Designing a minibinder for an ASCH domain protein

The starting design is a 79-residue minibinder modelled against an ASCH domain-containing protein from Sphingomonadales. Every structure and binding outcome here comes from computation, not experiment.

Target: MADRLLAFVLGGSKRATCWSVADGQQTQLGKKMVVLDGFGKPRAVVETVELEQRRFCDVDWQFALDEGEGDRALEDWRRGHQNYFARNGGFDPEMMLWCERFRLVEVIGD

Starting binder: GFNDPDKIKSAKLRFEERDGEPVVVIRLTSDEETEDYVYPASEFLKFLASKGPAMFDRLEDGSLEIPYNPRIILEFINR

Co-folded model of the target and the binder:
Amino acid sequence: MADRLLAFVLGGSKRATCWSVADGQQTQLGKKMVVLDGFGKPRAVVETVELEQRRFCDVDWQFALDEGEGDRALEDWRRGHQNYFARNGGFDPEMMLWCERFRLVEVIGD
Amino acid sequence: GFNDPDKIKSAKLRFEERDGEPVVVIRLTSDEETEDYVYPASEFLKFLASKGPAMFDRLEDGSLEIPYNPRIILEFINR
């Protein structure tokens, strides 16, 4: 699971992420964070380049594409995320999400 | 042990290899105590993946920190 996230980031297809505002602000513009492999080793450094709040129902297709999770349409993104939020704290189509875009700034070797 | 997330001042993670096995050491600190919990790294990372993106702060001492409040760490420990 962690190796798939890492591969999407390293390949450039995943450059966005989101989470419930209820879970708190996890980053800020310019903050660098690490992505781990399946053994817990840092393999990528990413930097937050956009951060905004949007309602779930206001997330657009370009953001869903940038999340890079293989969705073929906005409705696929919505269905998957609705199921995710319903299992993790509750779902409301007007719930507020932190929506982040990030860029890959470093690849870490052994 | 720790059961009140509001009392946790720090939740630091260190990924190590012990006897050839990848582990995570979770260090919880309150005003009164510090306690280490050790789990297989794959088990912890699988749990985090079910909760959302797994991007981490890298601290100057080489440890990692989750930007969430420590409630998710306690959920894993007490599962």

Binder Phe56 forms a backbone hydrogen bond with target strand residue Val34. Binder Phe15, Phe56 and Leu64 surround target Leu36, while binder Pro22 and Leu45 meet the loop at target Phe39. Binder Met55 rests on target Met33 and Phe102. Binder Lys51 hydrogen-bonds to target Tyr84 and Asn88, and binder Asp57 forms a salt bridge with target Lys31.

Each round makes substitutions in the working design, the binder ranked highest so far, and is compared with it.

Q: Is predicted binding preserved with Leu45His and Phe56Ile?

A: No, it is greatly reduced. Leu45, in the binder's first helix, lies against target Gly38 and Phe39, and Phe56 against target Leu36. The variant has no reliable placement, and neither substitution can be singled out.

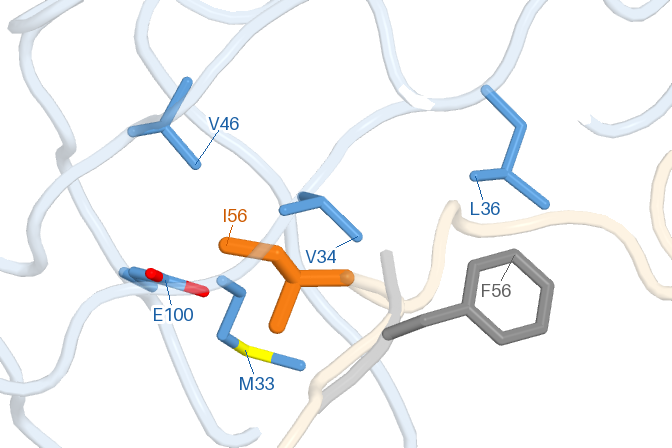
Phe56Ile overlaid on the earlier pose near target Val34 and Leu36, with the old side chain gray, the new orange and target residues blue. Each close-up shows one of several predicted models, with close polar atoms joined by dashes; the text follows the consensus of the predictions, so the two can differ.

Q: Do Phe56Met and Leu64Met together weaken or strengthen the modelled association?

A: They weaken it greatly. Both strand positions originally touch target Leu36. Two flexible methionines may define that surface poorly, but the variant's pose is too uncertain to tell.

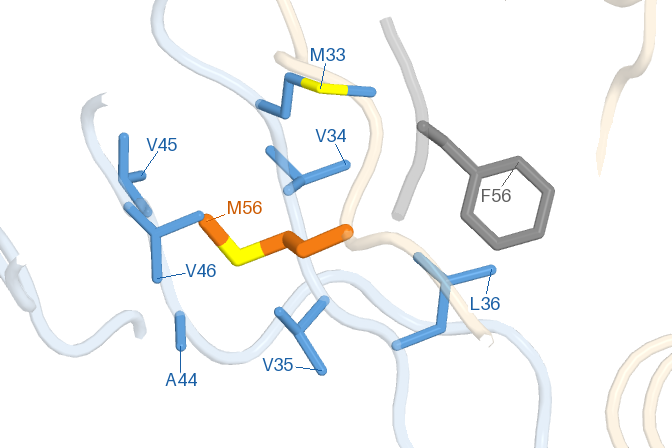
Phe56Met overlaid on the earlier pose near target Val34 and Leu36.

Q: Does Tyr68Ala impair predicted binding?

A: Yes, severely. This binder loop tyrosine leans on target Asp23 and Gln26. Without its ring, no dependable pose emerges, suggesting that the starting design needs this support.

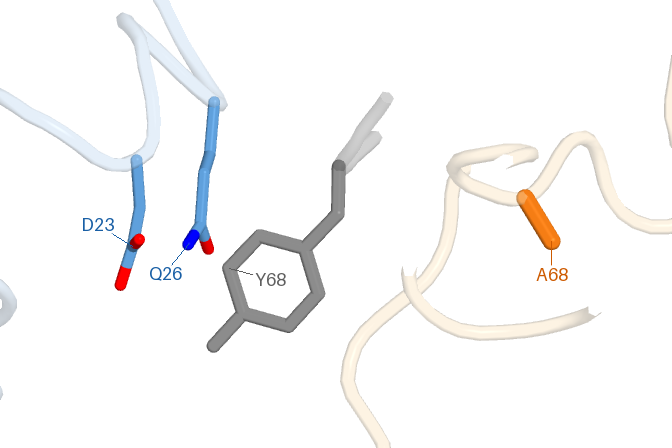
Tyr68Ala overlaid on the earlier pose beside target Asp23 and Gln26.

Q: Is the Phe15Glu variant computed to bind less well than the working design?

A: Yes, far less well. Phe15, on the binder's first strand, covers target Leu36 and Gly40. Burying a charge there is probably costly, and the variant finds no convincing position.

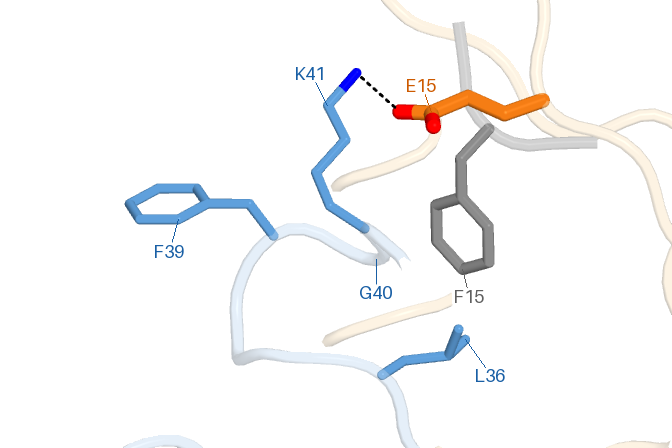
Phe15Glu near target Leu36 and Gly40.

Q: Might Lys46Asp with Leu64Tyr be expected to bind more poorly?

A: No; it should bind far better. Binder Lys46 has no consistent partner, whereas Asp46 touches target Met1 and hydrogen-bonds to the backbone of target Met1 and Ala2. A carboxylate suits the exposed amides at a helix's beginning. Binder Tyr64 keeps leucine's contact with target Leu36 and adds Val34, while binder Met55 gains target Val46. The credit cannot be divided, and both substitutions enter the working design.

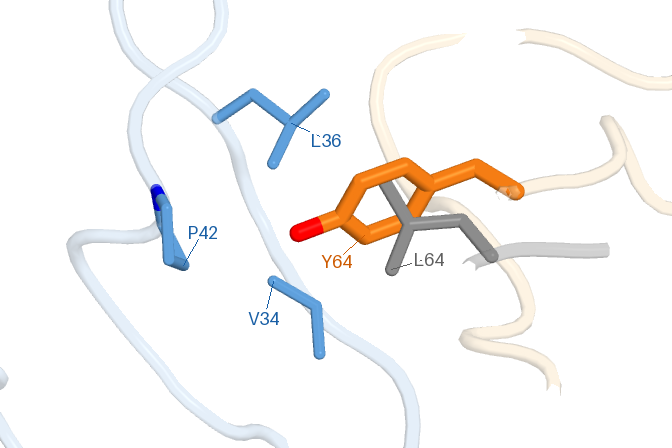
Leu64Tyr beside target Val34, Leu36 and Pro42.

Q: Is modelled binding preserved with Phe56Ile alone?

A: No, it falls steeply. Isoleucine retains the backbone bond to target Val34 and the contact with Leu36. The partners do not explain the loss, though a branched side chain may fit worse than a flat ring.

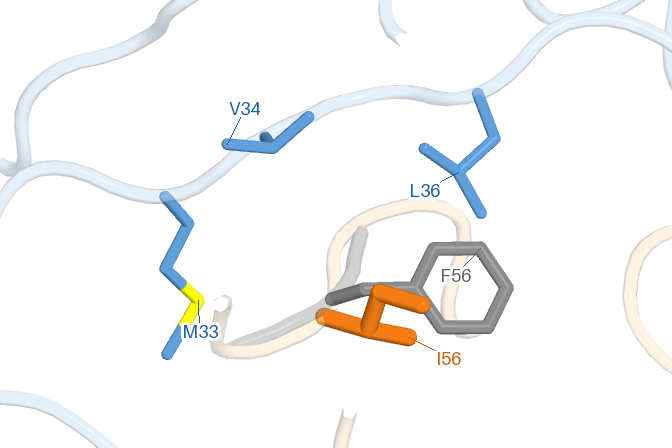
Phe56Ile beside target Met33, Val34 and Leu36.

Q: Does Phe56Met alone weaken or strengthen the predicted association?

A: It weakens it. Target Val34 and Leu36 again remain engaged. Methionine may adapt to the space better than isoleucine without matching phenylalanine's rigid face.

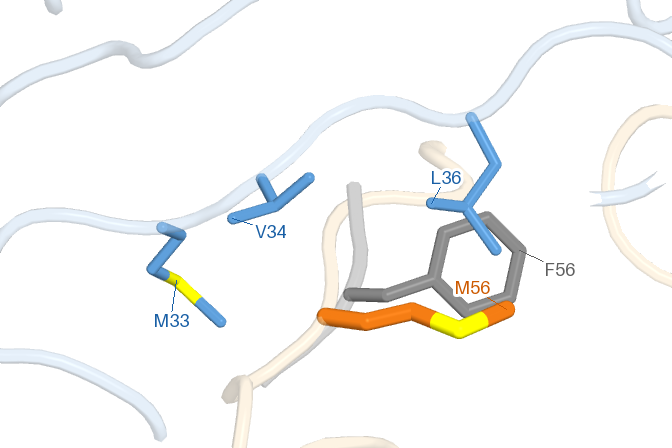
Phe56Met beside target Met33, Val34 and Leu36.

Q: Does Phe56Pro impair computed binding?

A: Yes, badly, and the pose becomes uncertain. Proline removes the ring from target Leu36 and lacks an amide hydrogen, which probably disrupts strand pairing with target Val34.

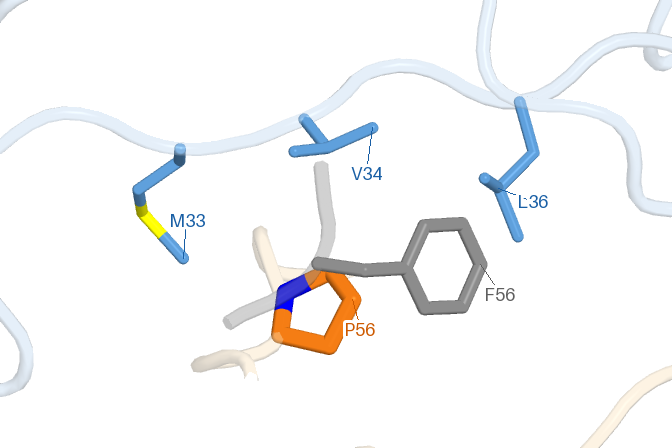
Phe56Pro overlaid on the earlier pose near target Val34 and Leu36.

Q: Is the variant with Ser42Asp and Leu45Met predicted to bind less well?

A: No, about as well. Binder Ser42 only grazes target Gly38, while Asp42 meets target Phe39, as binder Ala41 now does. Binder Met45 keeps leucine's contact with target Gly38 and adds Ala2 and Gly40. However, binder Asp46 loses its hold on target Met1 and Ala2. Gains and losses seem to cancel, and neither substitution is kept.

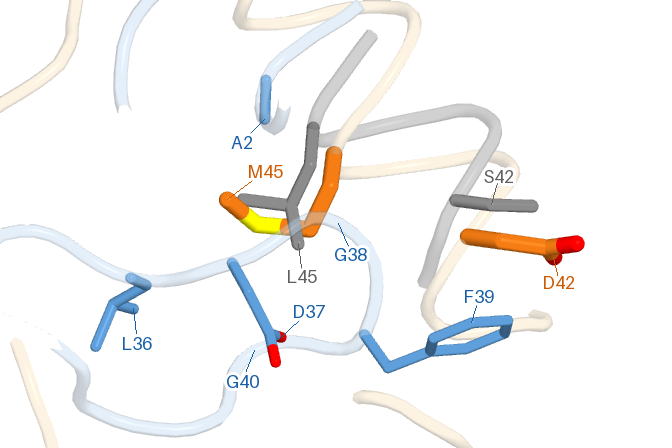
Ser42Asp and Leu45Met near target Ala2, Gly38, Phe39 and Gly40.

Q: Might Ala41Val be expected to bind more poorly?

A: Yes, much more poorly. Binder Ala41 just brushes target Gly38 and Phe39, whereas valine presses on Phe39. Binder Leu45 gains target Ala2, but binder Asp46 loses its hydrogen bond there. The added bulk may nudge the binder helix out of place.

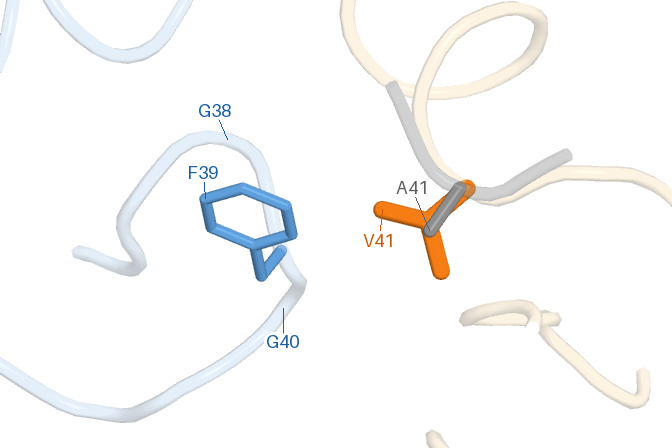
Ala41Val beside target Gly38, Phe39 and Gly40.

Q: Is predicted binding preserved with Ala41Leu and Ala54Val?

A: No, it drops sharply, leaving no trustworthy pose. Binder Ala54 is a loop residue that skims target Val34 and Val35. Crowding at binder position 41 would fit the previous round, but the pair cannot be disentangled.

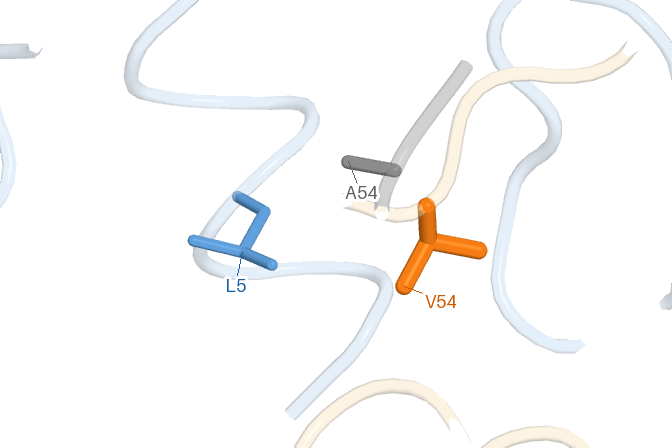
Ala54Val near target Leu5.

Q: Does Tyr68Ala weaken or strengthen the modelled association of the current working design?

A: It strengthens it. Here binder Tyr68 rests only on target Gln26, which alanine scarcely reaches. The contacts do not explain the gain. With Asp46 and Tyr64 present, the binder may no longer need the support it seemed to need earlier. Ala68 joins the working design.

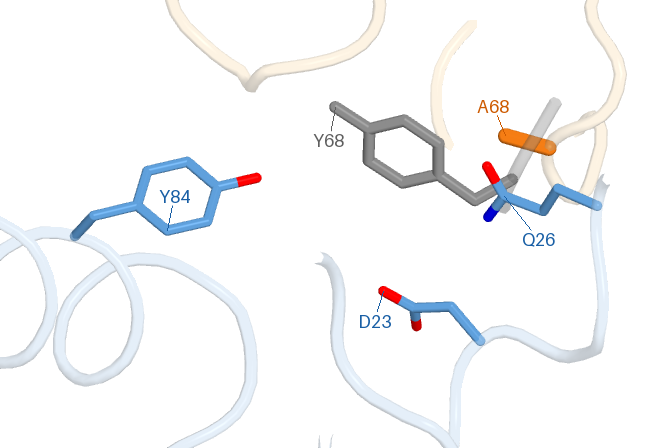
Tyr68Ala near target Asp23, Gln26 and Tyr84.

Q: Does Phe15Leu impair predicted binding?

A: Yes, severely, and the binder's placement is unresolved. Leucine is nonpolar, yet fares badly as glutamate did. Covering target Leu36 and Gly40 apparently takes the breadth of the ring.

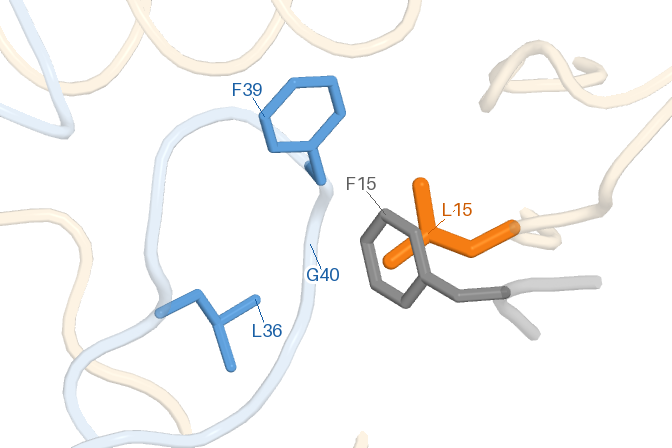
Phe15Leu near target Leu36 and Gly40.

Q: Is the Phe56Tyr variant computed to bind less well?

A: Yes, less well. Tyrosine keeps the contacts with target Val34 and Leu36, although binder Ser50 lets go of target Met1. Its hydroxyl may be awkward to accommodate, so aromatic character alone seems insufficient.

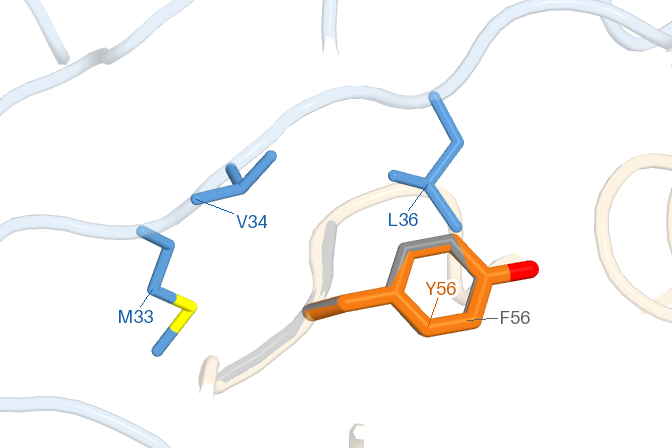
Phe56Tyr beside target Met33, Val34 and Leu36.

Q: Might Ala41Thr with Tyr64Val be expected to bind more poorly?

A: Yes, far poorer binding is expected. Binder Thr41 bears on target Phe39, much as valine did. Binder Val64 reaches target Leu36 but gives up tyrosine's contact with Val34, and binder Ser50 loses target Met1. Either substitution could be responsible.

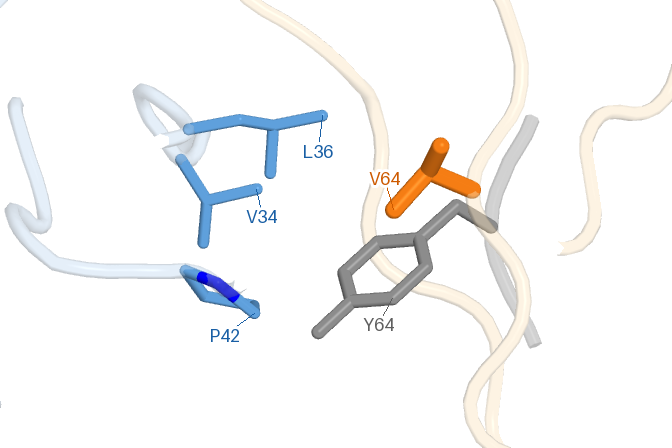
Tyr64Val beside target Val34, Leu36 and Pro42.

Q: Is modelled binding preserved with Ala41Phe?

A: No, it is greatly reduced, with no credible pose. Alanine's light touch on target Gly38 and Phe39 apparently reflects a tight gap with no room for a ring.

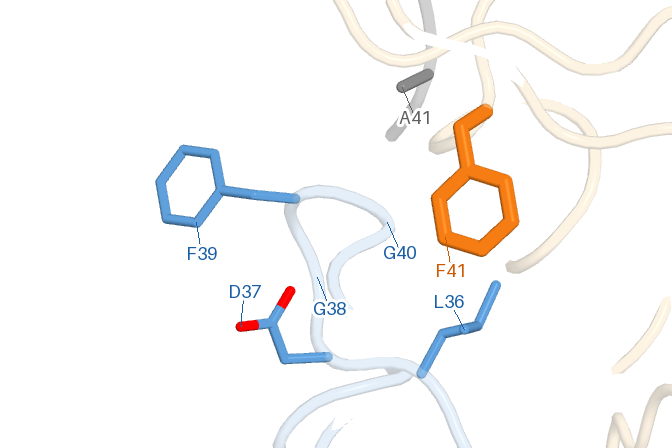
Ala41Phe near target Gly38 and Phe39.

Q: Does Met55Phe weaken or strengthen the predicted association?

A: Neither. The ring keeps methionine's contacts with target Met33, Val46 and Phe102 and adds Val35, while binder Pro67 loses target Met33. This nonpolar patch seems to accept either side chain, and Met55 stays.

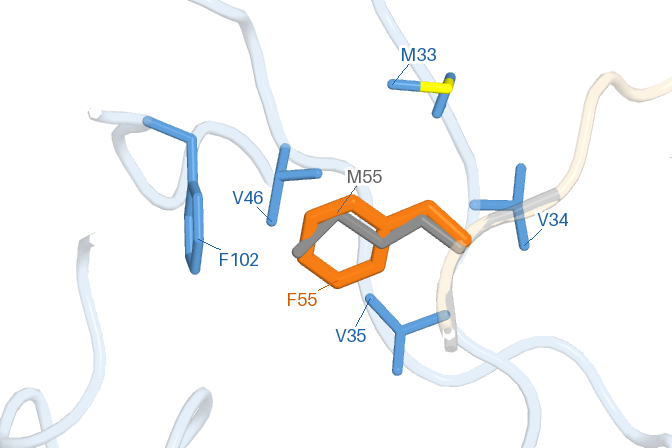
Met55Phe among target Met33, Val35, Val46 and Phe102.

Q: Does Ala54Phe impair computed binding?

A: No, it improves it. Alanine only skims target Leu5 and the strand from Val34 to Leu36. Phenylalanine nestles among target Leu5, Lys14, Thr17, Val35 and Phe102, probably filling a largely nonpolar hollow. Binder Ala41 also settles onto target Phe39, and binder Ser42 gains a backbone hydrogen bond with target Gly38. Phe54 enters the working design.

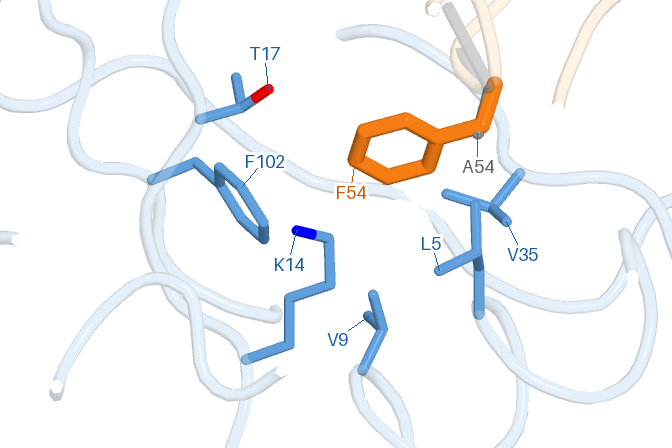
Ala54Phe among target Leu5, Lys14, Thr17, Val35 and Phe102.

Q: Is the Pro22Leu variant predicted to bind less well?

A: Yes, far less well. Like proline, leucine on the binder's second strand touches target Phe39, and binder Leu45 now does too. However, binder Ala41 loses that contact, and binder Ser42 loses its bond to target Gly38. Compact, rigid proline may seat this target loop better.

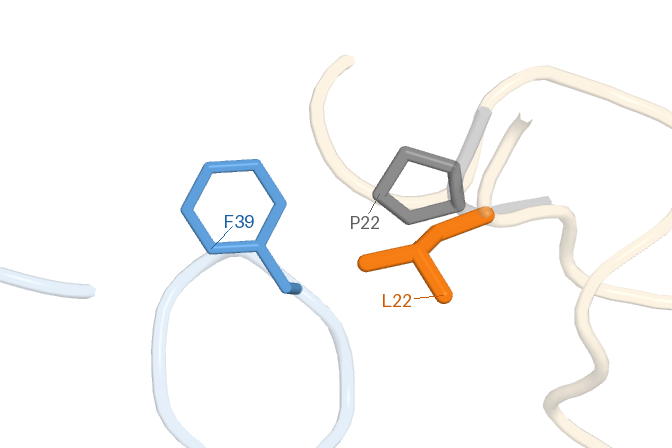
Pro22Leu beside target Phe39.

The best design overall carries Lys46Asp, Ala54Phe, Leu64Tyr and Tyr68Ala. It has a confidently modelled interface and is predicted to bind far better than the start.

Final binder: GFNDPDKIKSAKLRFEERDGEPVVVIRLTSDEETEDYVYPASEFLDFLASKGPFMFDRLEDGSYEIPANPRIILEFINR

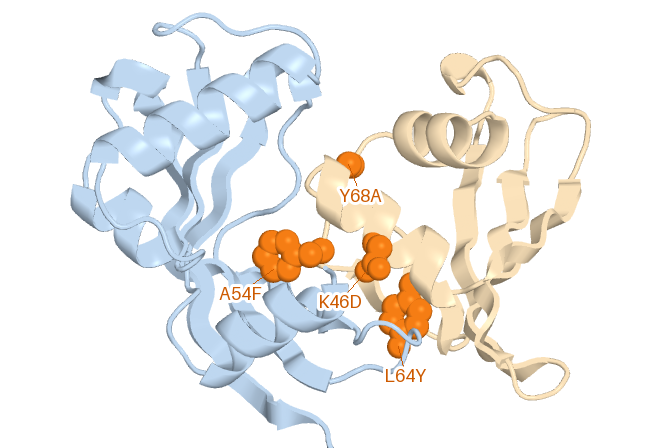
The final complex, with the target pale blue, the binder pale orange and side chains that differ from the start as orange spheres.

The predictions favor a binder that pairs its backbone with target Val34 and surrounds target Leu36 with rings. Binder positions 15 and 56 prefer phenylalanine to every alternative tried. Binder Tyr64 spans target Val34 and Leu36 and is favored together with binder Asp46, which engages the target's N-terminal backbone. The hollow by target Leu5 and Phe102 welcomes phenylalanine at binder position 54, while position 55 takes methionine or phenylalanine. Binder Lys51 and Asp57 keep their polar contacts, though neither is tested.

Beside target Gly38 and Phe39, the predictions favor compact residues, namely binder Ala41 and Pro22. They disfavor enlarging either, putting charge at binder position 15, or interrupting the paired strand with proline. At binder position 68, alanine is favored only once the interface is reinforced elsewhere.